# Fitting an antibody to an acidic surface with a hydrophobic patch

How does an antibody grip a surface where acidic side chains and exposed backbone lie beside a hydrophobic patch? It has to cover the nonpolar atoms while offering partners to the polar groups it takes away from water. That is the problem posed by our target, the B5 domain of the phenylalanine--tRNA ligase beta subunit from Helicobacter pylori. None of these antibodies has been made or assayed; their structures and binding effects are all predictions.

The target sequence: LKDRTLTFQLEDITEILGLAVEKEKIQGILKNLGFKVSVKEPNSKPQILEVIAPNFRHDIKTIQDIAEEILRFVGIDNLVS

The starting antibody Fv: VH: QVQLQESGPGLVKPSETLSLTCTVSGFSVGDYSHHWVRQAPGKGLEWLGVINILRYAFYNTPFTSRLTISVDTSKNQFSLKLSSVTAADTAVYYCARQGYRSLAHWGQGTLVTVSS VL: EIVLTQSPDFQSVTPKEKVTITCRASQSDSLPVHWYQQKPDQSPKLLIKHTSKLESGIPSRFSGSGSGTDFTLTINSLEAEDAATYYCQQRSENGITFGQGTKLEIK

The predicted pose of the binder on its target:
Amino acid sequence: LKDRTLTFQLEDITEILGLAVEKEKIQGILKNLGFKVSVKEPNSKPQILEVIAPNFRHDIKTIQDIAEEILRFVGIDNLVS
Amino acid sequence: QVQLQESGPGLVKPSETLSLTCTVSGFSVGDYSHHWVRQAPGKGLEWLGVINILRYAFYNTPFTSRLTISVDTSKNQFSLKLSSVTAADTAVYYCARQGYRSLAHWGQGTLVTVSS
Amino acid sequence: EIVLTQSPDFQSVTPKEKVTITCRASQSDSLPVHWYQQKPDQSPKLLIKHTSKLESGIPSRFSGSGSGTDFTLTINSLEAEDAATYYCQQRSENGITFGQGTKLEIK
Repeated sequence: LKDRTLTFQLEDITEILGLAVEKEKIQGILKNLGFKVSVKEPNSKPQILEVIAPNFRHDIKTIQDIAEEILRFVGIDNLVS
Repeated sequence: QVQLQESGPGLVKPSETLSLTCTVSGFSVGDYSHHWVRQAPGKGLEWLGVINILRYAFYNTPFTSRLTISVDTSKNQFSLKLSSVTAADTAVYYCARQGYRSLAHWGQGTLVTVSS
Repeated sequence: EIVLTQSPDFQSVTPKEKVTITCRASQSDSLPVHWYQQKPDQSPKLLIKHTSKLESGIPSRFSGSGSGTDFTLTINSLEAEDAATYYCQQRSENGITFGQGTKLEIK
């Protein structure tokens, strides 16, 4: 089984969540959860993130799954499900 | 053509729940984050909250105990409930669809008056 | 909690003049500012997104600029139809903040 790679623009997370999250926080959250995160072409606009999910994370298939992982650590005092 | 339209009672009694619905057309309500914003007469814009594509809601701090925002994809609608209202909640209420960190599409607004 | 403070609160202006409205964020977060126009009894209308990008259908006399804590909306050669209230807006992980508004009236 191969690790799953997802590529997306930083602002796509903002569109999914409805809230803005700083790039460094996104990278930190994902790294601490076991994802490999890099910035493709760091000087490009818009910035593009590459995220590699471990193959045992069967639940990670789309950018929305990545956004949900980030959501757990963002604005938790205001979160209502 | 993208459209949003607020609907609901224009008069609500103090201590009761203000309930509004935003009906959207030209797109599926579940594909975007949606916001409620209000404006008291003669005052500025006040953000109330958002419901995102993942169906989680975030509320402006003063409203966290009284506000519920929800989505009904079968009706292509999202809704607002604000409990325990007072005269301070009298305002024009707007629904809006998110686009690129900004609010690109707005409803026409509906005035809700809180009065005995 | 970012507070956006606009200046001026109110300005009486003459057609054809250049008008500048400022928006100051209480702290720098490198986040963009968006600008809205609201005419009496109408919903807000997005003018400028991402600090300087003109929204489709908005006349080129509108422009935006800024960085850090200081942002401006400029109307070059004001038209009578530009009499309105203008709001700046910023988004963070804690939600949306609007400035208090700047009302422009025609002399």

Numbering runs sequentially along each chain, without an antibody scheme. Antibody residues are marked heavy or light, and all others belong to the target.

At the start, heavy CDR2 covers Ile16, Leu17, Leu19, Leu71 and Leu79. Heavy CDR1 and CDR3 meet the helix around Glu15, while light CDR3 pairs with the backbone of Ala20. We build each mutant on the best design so far, the incumbent, and compare the two.

## 1. Heavy I53P

With heavy I53P, predicted affinity decreases. In the incumbent, this CDR2 isoleucine rests against Ile16, and their backbones share a hydrogen bond. The mutant cannot be placed reliably, but proline, rigid and lacking an amide hydrogen, probably disturbs that pairing.

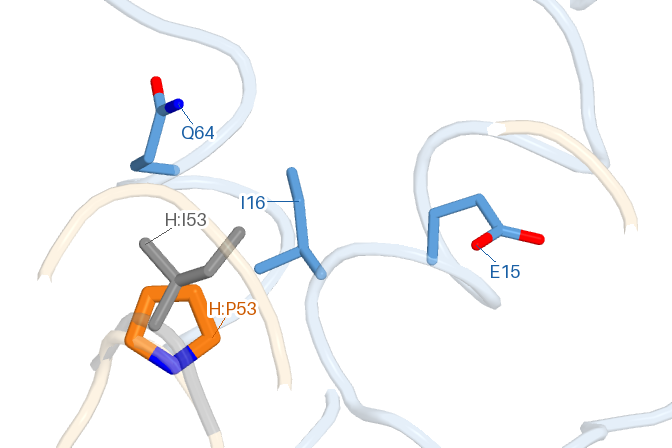
Heavy I53P near target Glu15, Ile16 and Gln64, with the old side chain gray, the new one orange and target residues blue. These views use one predicted model apiece and draw its polar contacts as dashes; a bond that most other predictions lack is treated as absent in the text.

## 2. Heavy L54N

Next door, heavy L54N underperforms in silico. Leucine nestles among Ile16, Gln64, Ala67 and Glu68, whereas the mutant's binding geometry is uncertain. A polar amide is presumably a poor substitute for hydrocarbon against these helices.

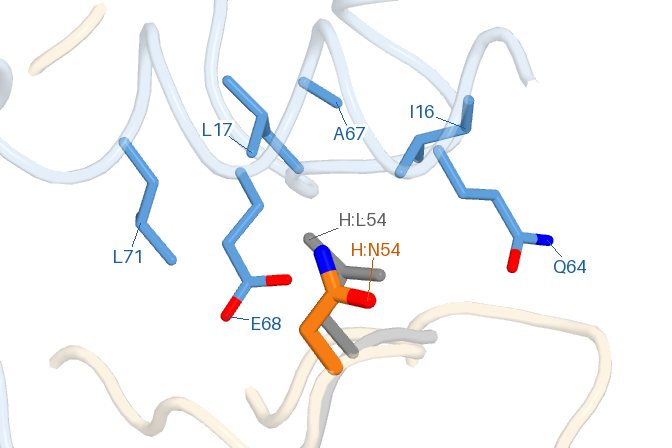
Heavy L54N, overlaid on the incumbent's pose, with target Ile16, Gln64, Ala67 and Glu68.

## 3. Heavy Q98N and light R91A

When heavy Q98N and light R91A alter both CDR3 loops, predicted affinity increases greatly. The glutamine bonds to Thr14's backbone and touches Gly18; the shorter asparagine bonds to Glu15 instead. Light Arg91 lies against Leu19 and Ala20, while its replacement only grazes Ala20.

Nearby, heavy Ser33 gains a bond to Gly18's backbone, and heavy Arg101 leaves Thr14 and Glu15 for Ala20 and a salt bridge with Glu11. Smaller side chains may let the loops settle, though we cannot credit either edit alone. We carry both forward.

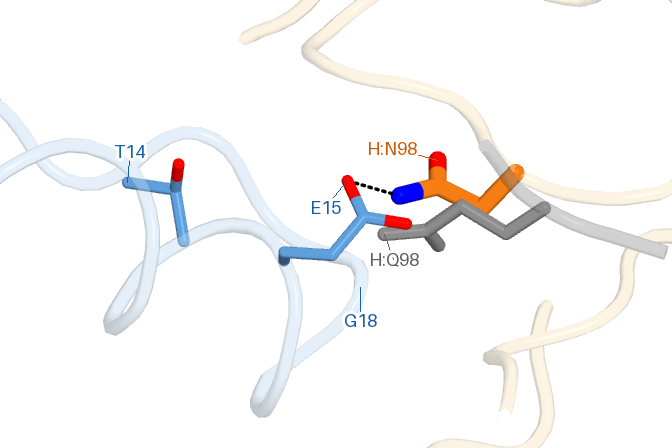
Heavy Q98N with target Thr14, Glu15 and Gly18.

## 4. Light L31H

Light L31H leaves predicted affinity about level. The CDR1 leucine touches Glu22, and histidine reaches Ala20 as well. The added contact brings no evident benefit, so leucine stays.

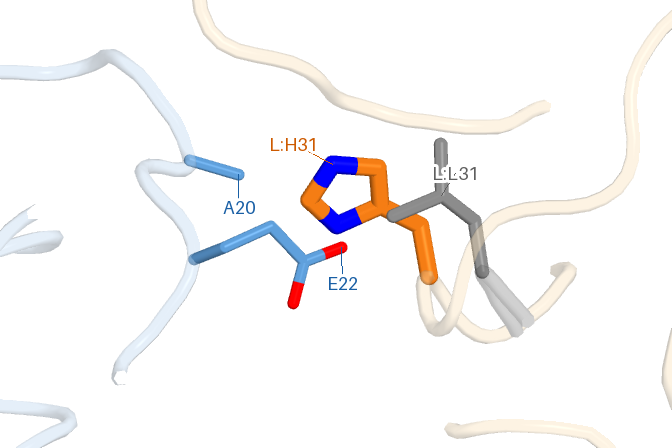
Light L31H beside target Ala20 and Glu22.

## 5. Heavy Y100R

Heavy Y100R performs much like the incumbent in silico. Both CDR3 residues lie against Glu11 and Glu15 and bond to Glu15 through their backbone. Arginine adds salt bridges to Asp12 and Glu15, but the cost of dehydrating those charges may cancel their attraction. We keep tyrosine.

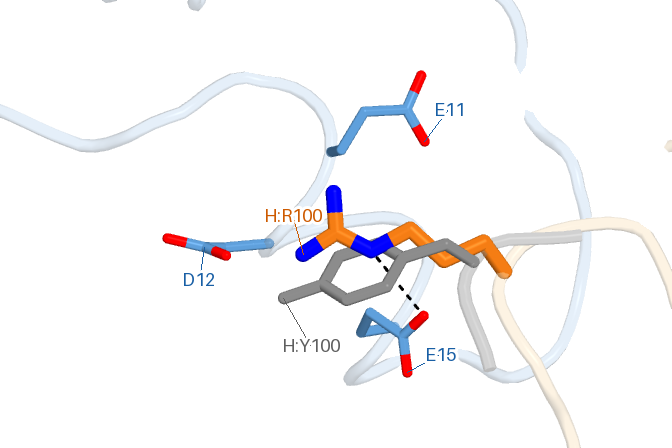
Heavy Y100R with target Glu11, Asp12 and Glu15.

## 6. Heavy I53F

Predicted affinity is far lower with heavy I53F. Isoleucine's packing and backbone bond at Ile16 give way to a complex that cannot be modelled with confidence. An aromatic ring may be the wrong shape here.

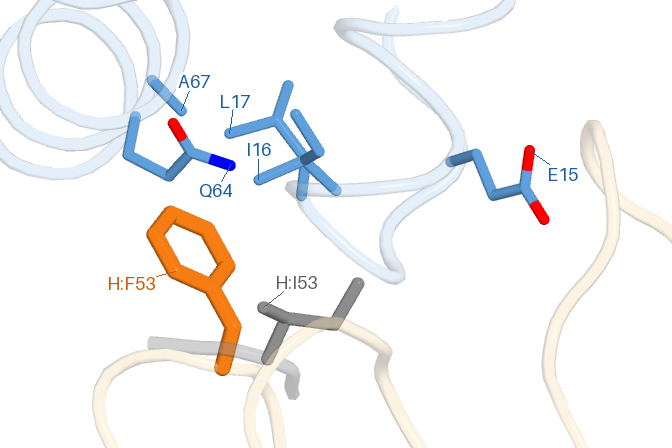
Heavy I53F among target Glu15, Ile16, Leu17, Gln64 and Ala67.

## 7. Heavy G99S

Heavy G99S outperforms the incumbent in silico and takes its place. Glycine and serine alike only brush Glu15, although elsewhere heavy Thr61 gains a hydrogen bond to Asn78. Serine might stiffen CDR3, but the local contacts do not explain the gain.

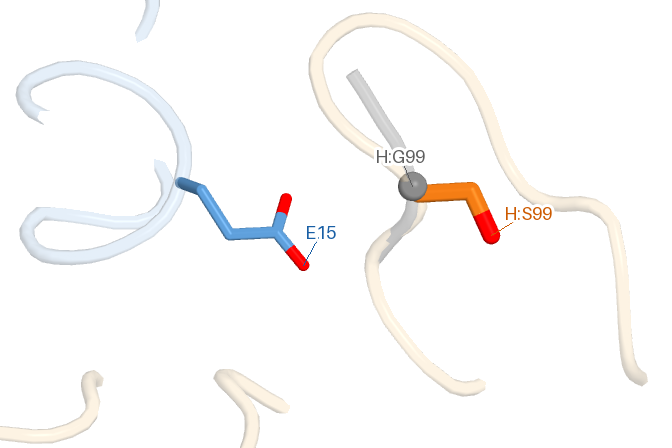
Heavy G99S beside target Glu15.

## 8. Heavy R101G

With heavy R101G, the modelled interface improves, giving us a new incumbent. Arginine's salt bridges to Glu11 and Glu22 disappear, as does its contact with Ala20, and glycine merely skims Thr14.

Now consider the other residues. Heavy Thr61 loses its new bond, but heavy Asn98 gains one to Thr14's backbone, light Asp29 meets Glu22, and heavy Tyr56 meets Leu79. Removing a long side chain from CDR3 seems to let the rest fit better.

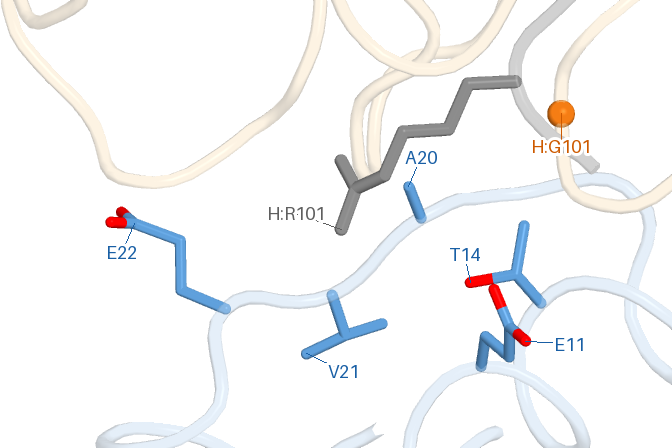
Heavy R101G with target Glu11, Thr14, Ala20 and Glu22.

## 9. Heavy S33M

Heavy S33M sharply decreases predicted affinity. The CDR1 serine hydrogen-bonds to the backbone of Glu15 and Ile16, near the end of a helix. Methionine yields no dependable pose, and is probably too long for so close an approach.

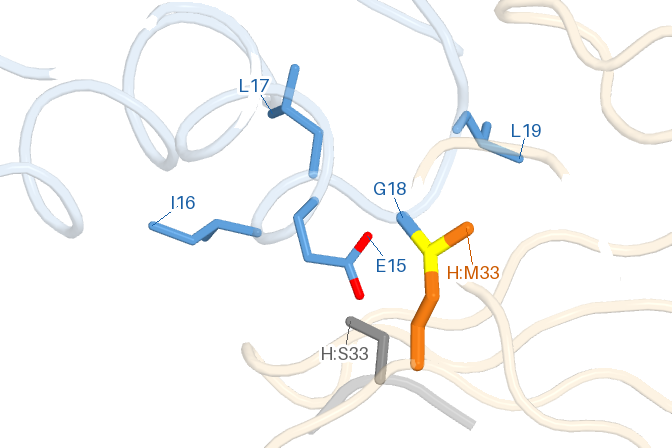
Heavy S33M with target residues Glu15 through Leu19.

## 10. Heavy S33A

With heavy S33A, predicted affinity is essentially unchanged. Alanine gives up serine's hydrogen bonds and makes only faint contact from Glu15 to Gly18. Size may therefore matter more than the hydroxyl. Serine remains.

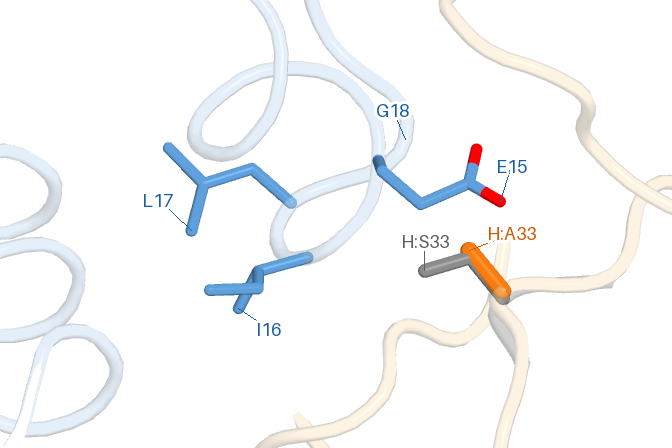
Heavy S33A with target residues Glu15 through Gly18.

## 11. Heavy S33G

Heavy S33G also roughly ties in silico, so the incumbent stands. Glycine loses the same bonds and has no lasting contact with the target, which supports the idea that this position mainly needs to be small.

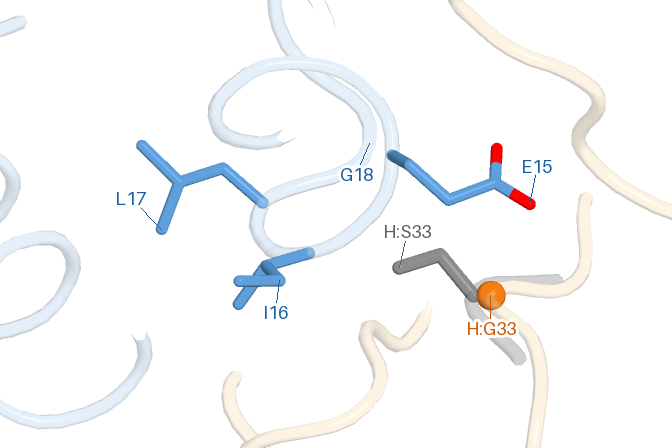
Heavy S33G near target Glu15, Ile16, Leu17 and Gly18.

## 12. Heavy S33K and light E93D

Pair heavy S33K with light E93D, and predicted affinity is much lower. In the incumbent, light Glu93 pairs backbones with Ala20, touches Val74 and forms a salt bridge with Lys25. The mutant's pose is unresolved. Lysine may crowd the helix that heavy Ser33 bonds to, and aspartate may fall short of Lys25, but we cannot separate the effects.

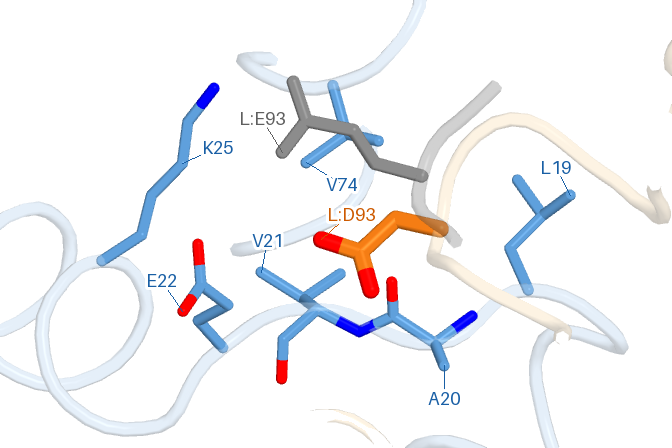
Light E93D, overlaid on the incumbent's pose, with target Ala20, Lys25 and Val74.

## 13. Heavy H35L and heavy R55F

The modelled interface deteriorates badly with heavy H35L and R55F. The CDR1 histidine just reaches Gly18, and the CDR2 arginine grazes Val80 and Ser81; neither replacement keeps steady contact. Heavy Ser33 loses its bonds and heavy Leu54 leaves Ala67, suggesting that one or both original residues help position the loops.

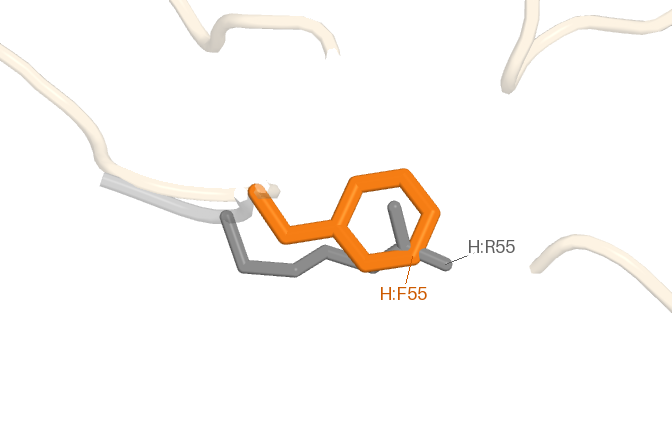
Heavy R55F, with no target residue near enough to draw.

## 14. Heavy H35T and heavy I53W

Heavy H35T with I53W underperforms in silico by a wide margin. Threonine loses the slight touch on Gly18. Tryptophan preserves the Ile16 contacts and adds packing and a hydrogen bond at Glu15, yet heavy Asn98 trades its Thr14 and Glu15 bonds for Gly18. Either edit could be shifting the fit.

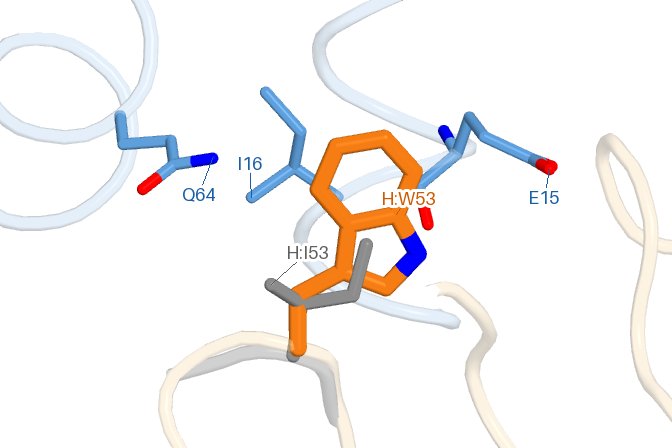
Heavy I53W with target Glu15, Ile16 and Gln64.

## 15. Heavy N52I and heavy N98Y

With heavy N52I and N98Y, predicted affinity decreases steeply. Isoleucine touches Leu17 and Leu71 but forfeits asparagine's bond to Leu17's backbone. Tyrosine rests on Gly18 without bonding to Thr14 or Glu15. Heavy Ser33 and heavy Ile53 also lose their bonds, so together the edits appear to dismantle a polar network.

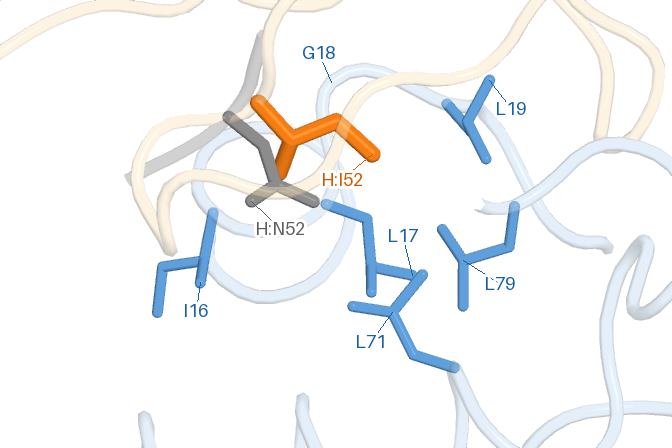
Heavy N52I among target Leu17, Leu19, Leu71 and Leu79.

## 16. Heavy Y56F

Heavy Y56F makes little difference to predicted affinity. Tyrosine bonds to Glu68 and lies against Leu71, Leu79 and Ser81, while phenylalanine retains only Leu71, and its CDR2 neighbors release Asn78 and Val80. Perhaps the ring on Leu71 is what counts. We retain tyrosine.

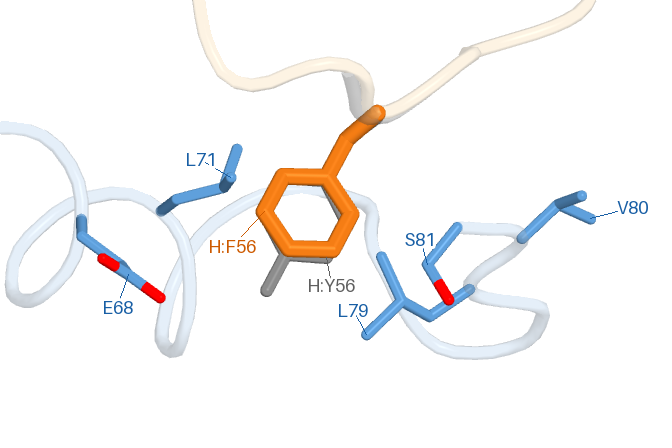
Heavy Y56F with target Glu68, Leu71, Leu79 and Ser81.

## 17. Light S30Y

For light S30Y, predicted affinity is lower. Serine holds Glu22 through both backbone and side chain, whereas tyrosine scarcely reaches it. Light Ser92 also loses its bond to Ala20. New heavy-chain packing on Gly18 and Leu19 apparently fails to compensate.

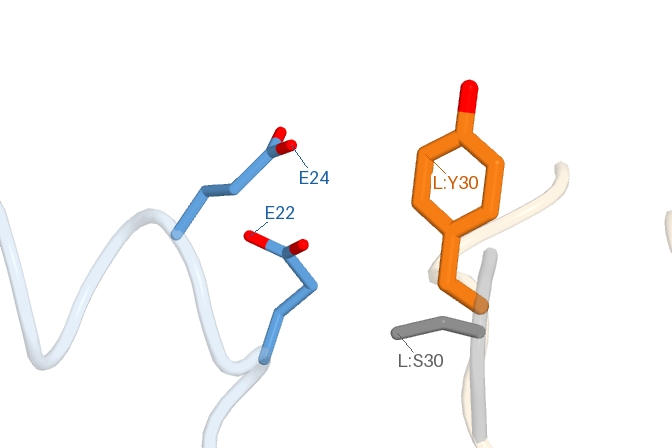
Light S30Y near target Glu22 and Glu24.

## 18. Heavy A57I

With heavy A57I, the modelled interface holds about steady, and alanine stays. Both residues pair backbones with Val80, which plausibly makes the side chain unimportant. A regained bond from heavy Thr61 to Asn78 brings no clear advantage.

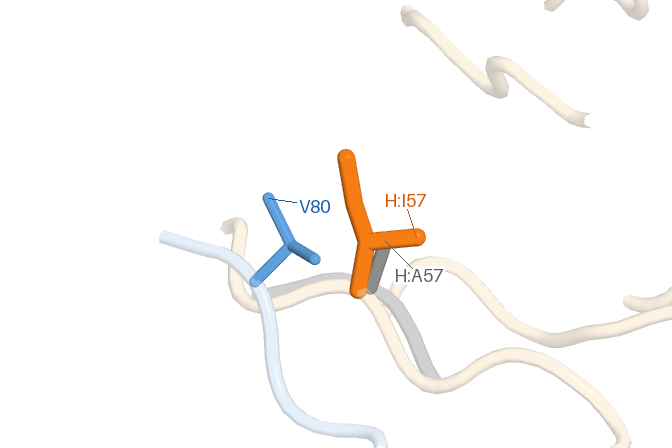
Heavy A57I beside target Val80.

## What this target wants

The best design carries heavy Q98N, G99S and R101G with light R91A, and its predicted affinity is far higher than the start's.

Its sequence: VH: QVQLQESGPGLVKPSETLSLTCTVSGFSVGDYSHHWVRQAPGKGLEWLGVINILRYAFYNTPFTSRLTISVDTSKNQFSLKLSSVTAADTAVYYCARNSYGSLAHWGQGTLVTVSS VL: EIVLTQSPDFQSVTPKEKVTITCRASQSDSLPVHWYQQKPDQSPKLLIKHTSKLESGIPSRFSGSGSGTDFTLTINSLEAEDAATYYCQQASENGITFGQGTKLEIK

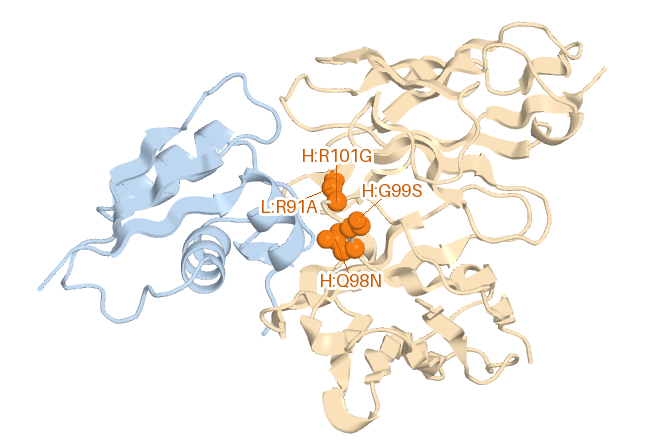
The final complex, target pale blue and antibody pale orange, with side chains that differ from the start as orange spheres.

The predictions favor a hydrophobic heavy CDR2, with aliphatic heavy Ile53 and heavy Leu54 against Ile16. The rings of heavy Tyr56 and heavy Phe58 cover Leu71, though the former's hydroxyl looks optional and the latter is never varied.

Around that patch, they favor compact polar residues: heavy Asn52 at Leu17's backbone, heavy Asn98 at Thr14 and Glu15, and light Ser30 at Glu22, with light Ser92 and light Glu93 pairing backbones with Ala20. They also favor leaving room, with serine, alanine or glycine at heavy 33, glycine at heavy 101 and, alongside heavy Asn98, alanine at light 91. At heavy 99, serine is preferred to glycine.

The models argue against proline or aromatics at heavy 53, an amide at heavy 54, and bulk at heavy 33 or light 30. They suggest caution at heavy His35, which is only changed in paired edits. And although this surface is acidic, extra salt bridges from heavy CDR3 bring no predicted advantage; a close, uncrowded fit appears to count for more.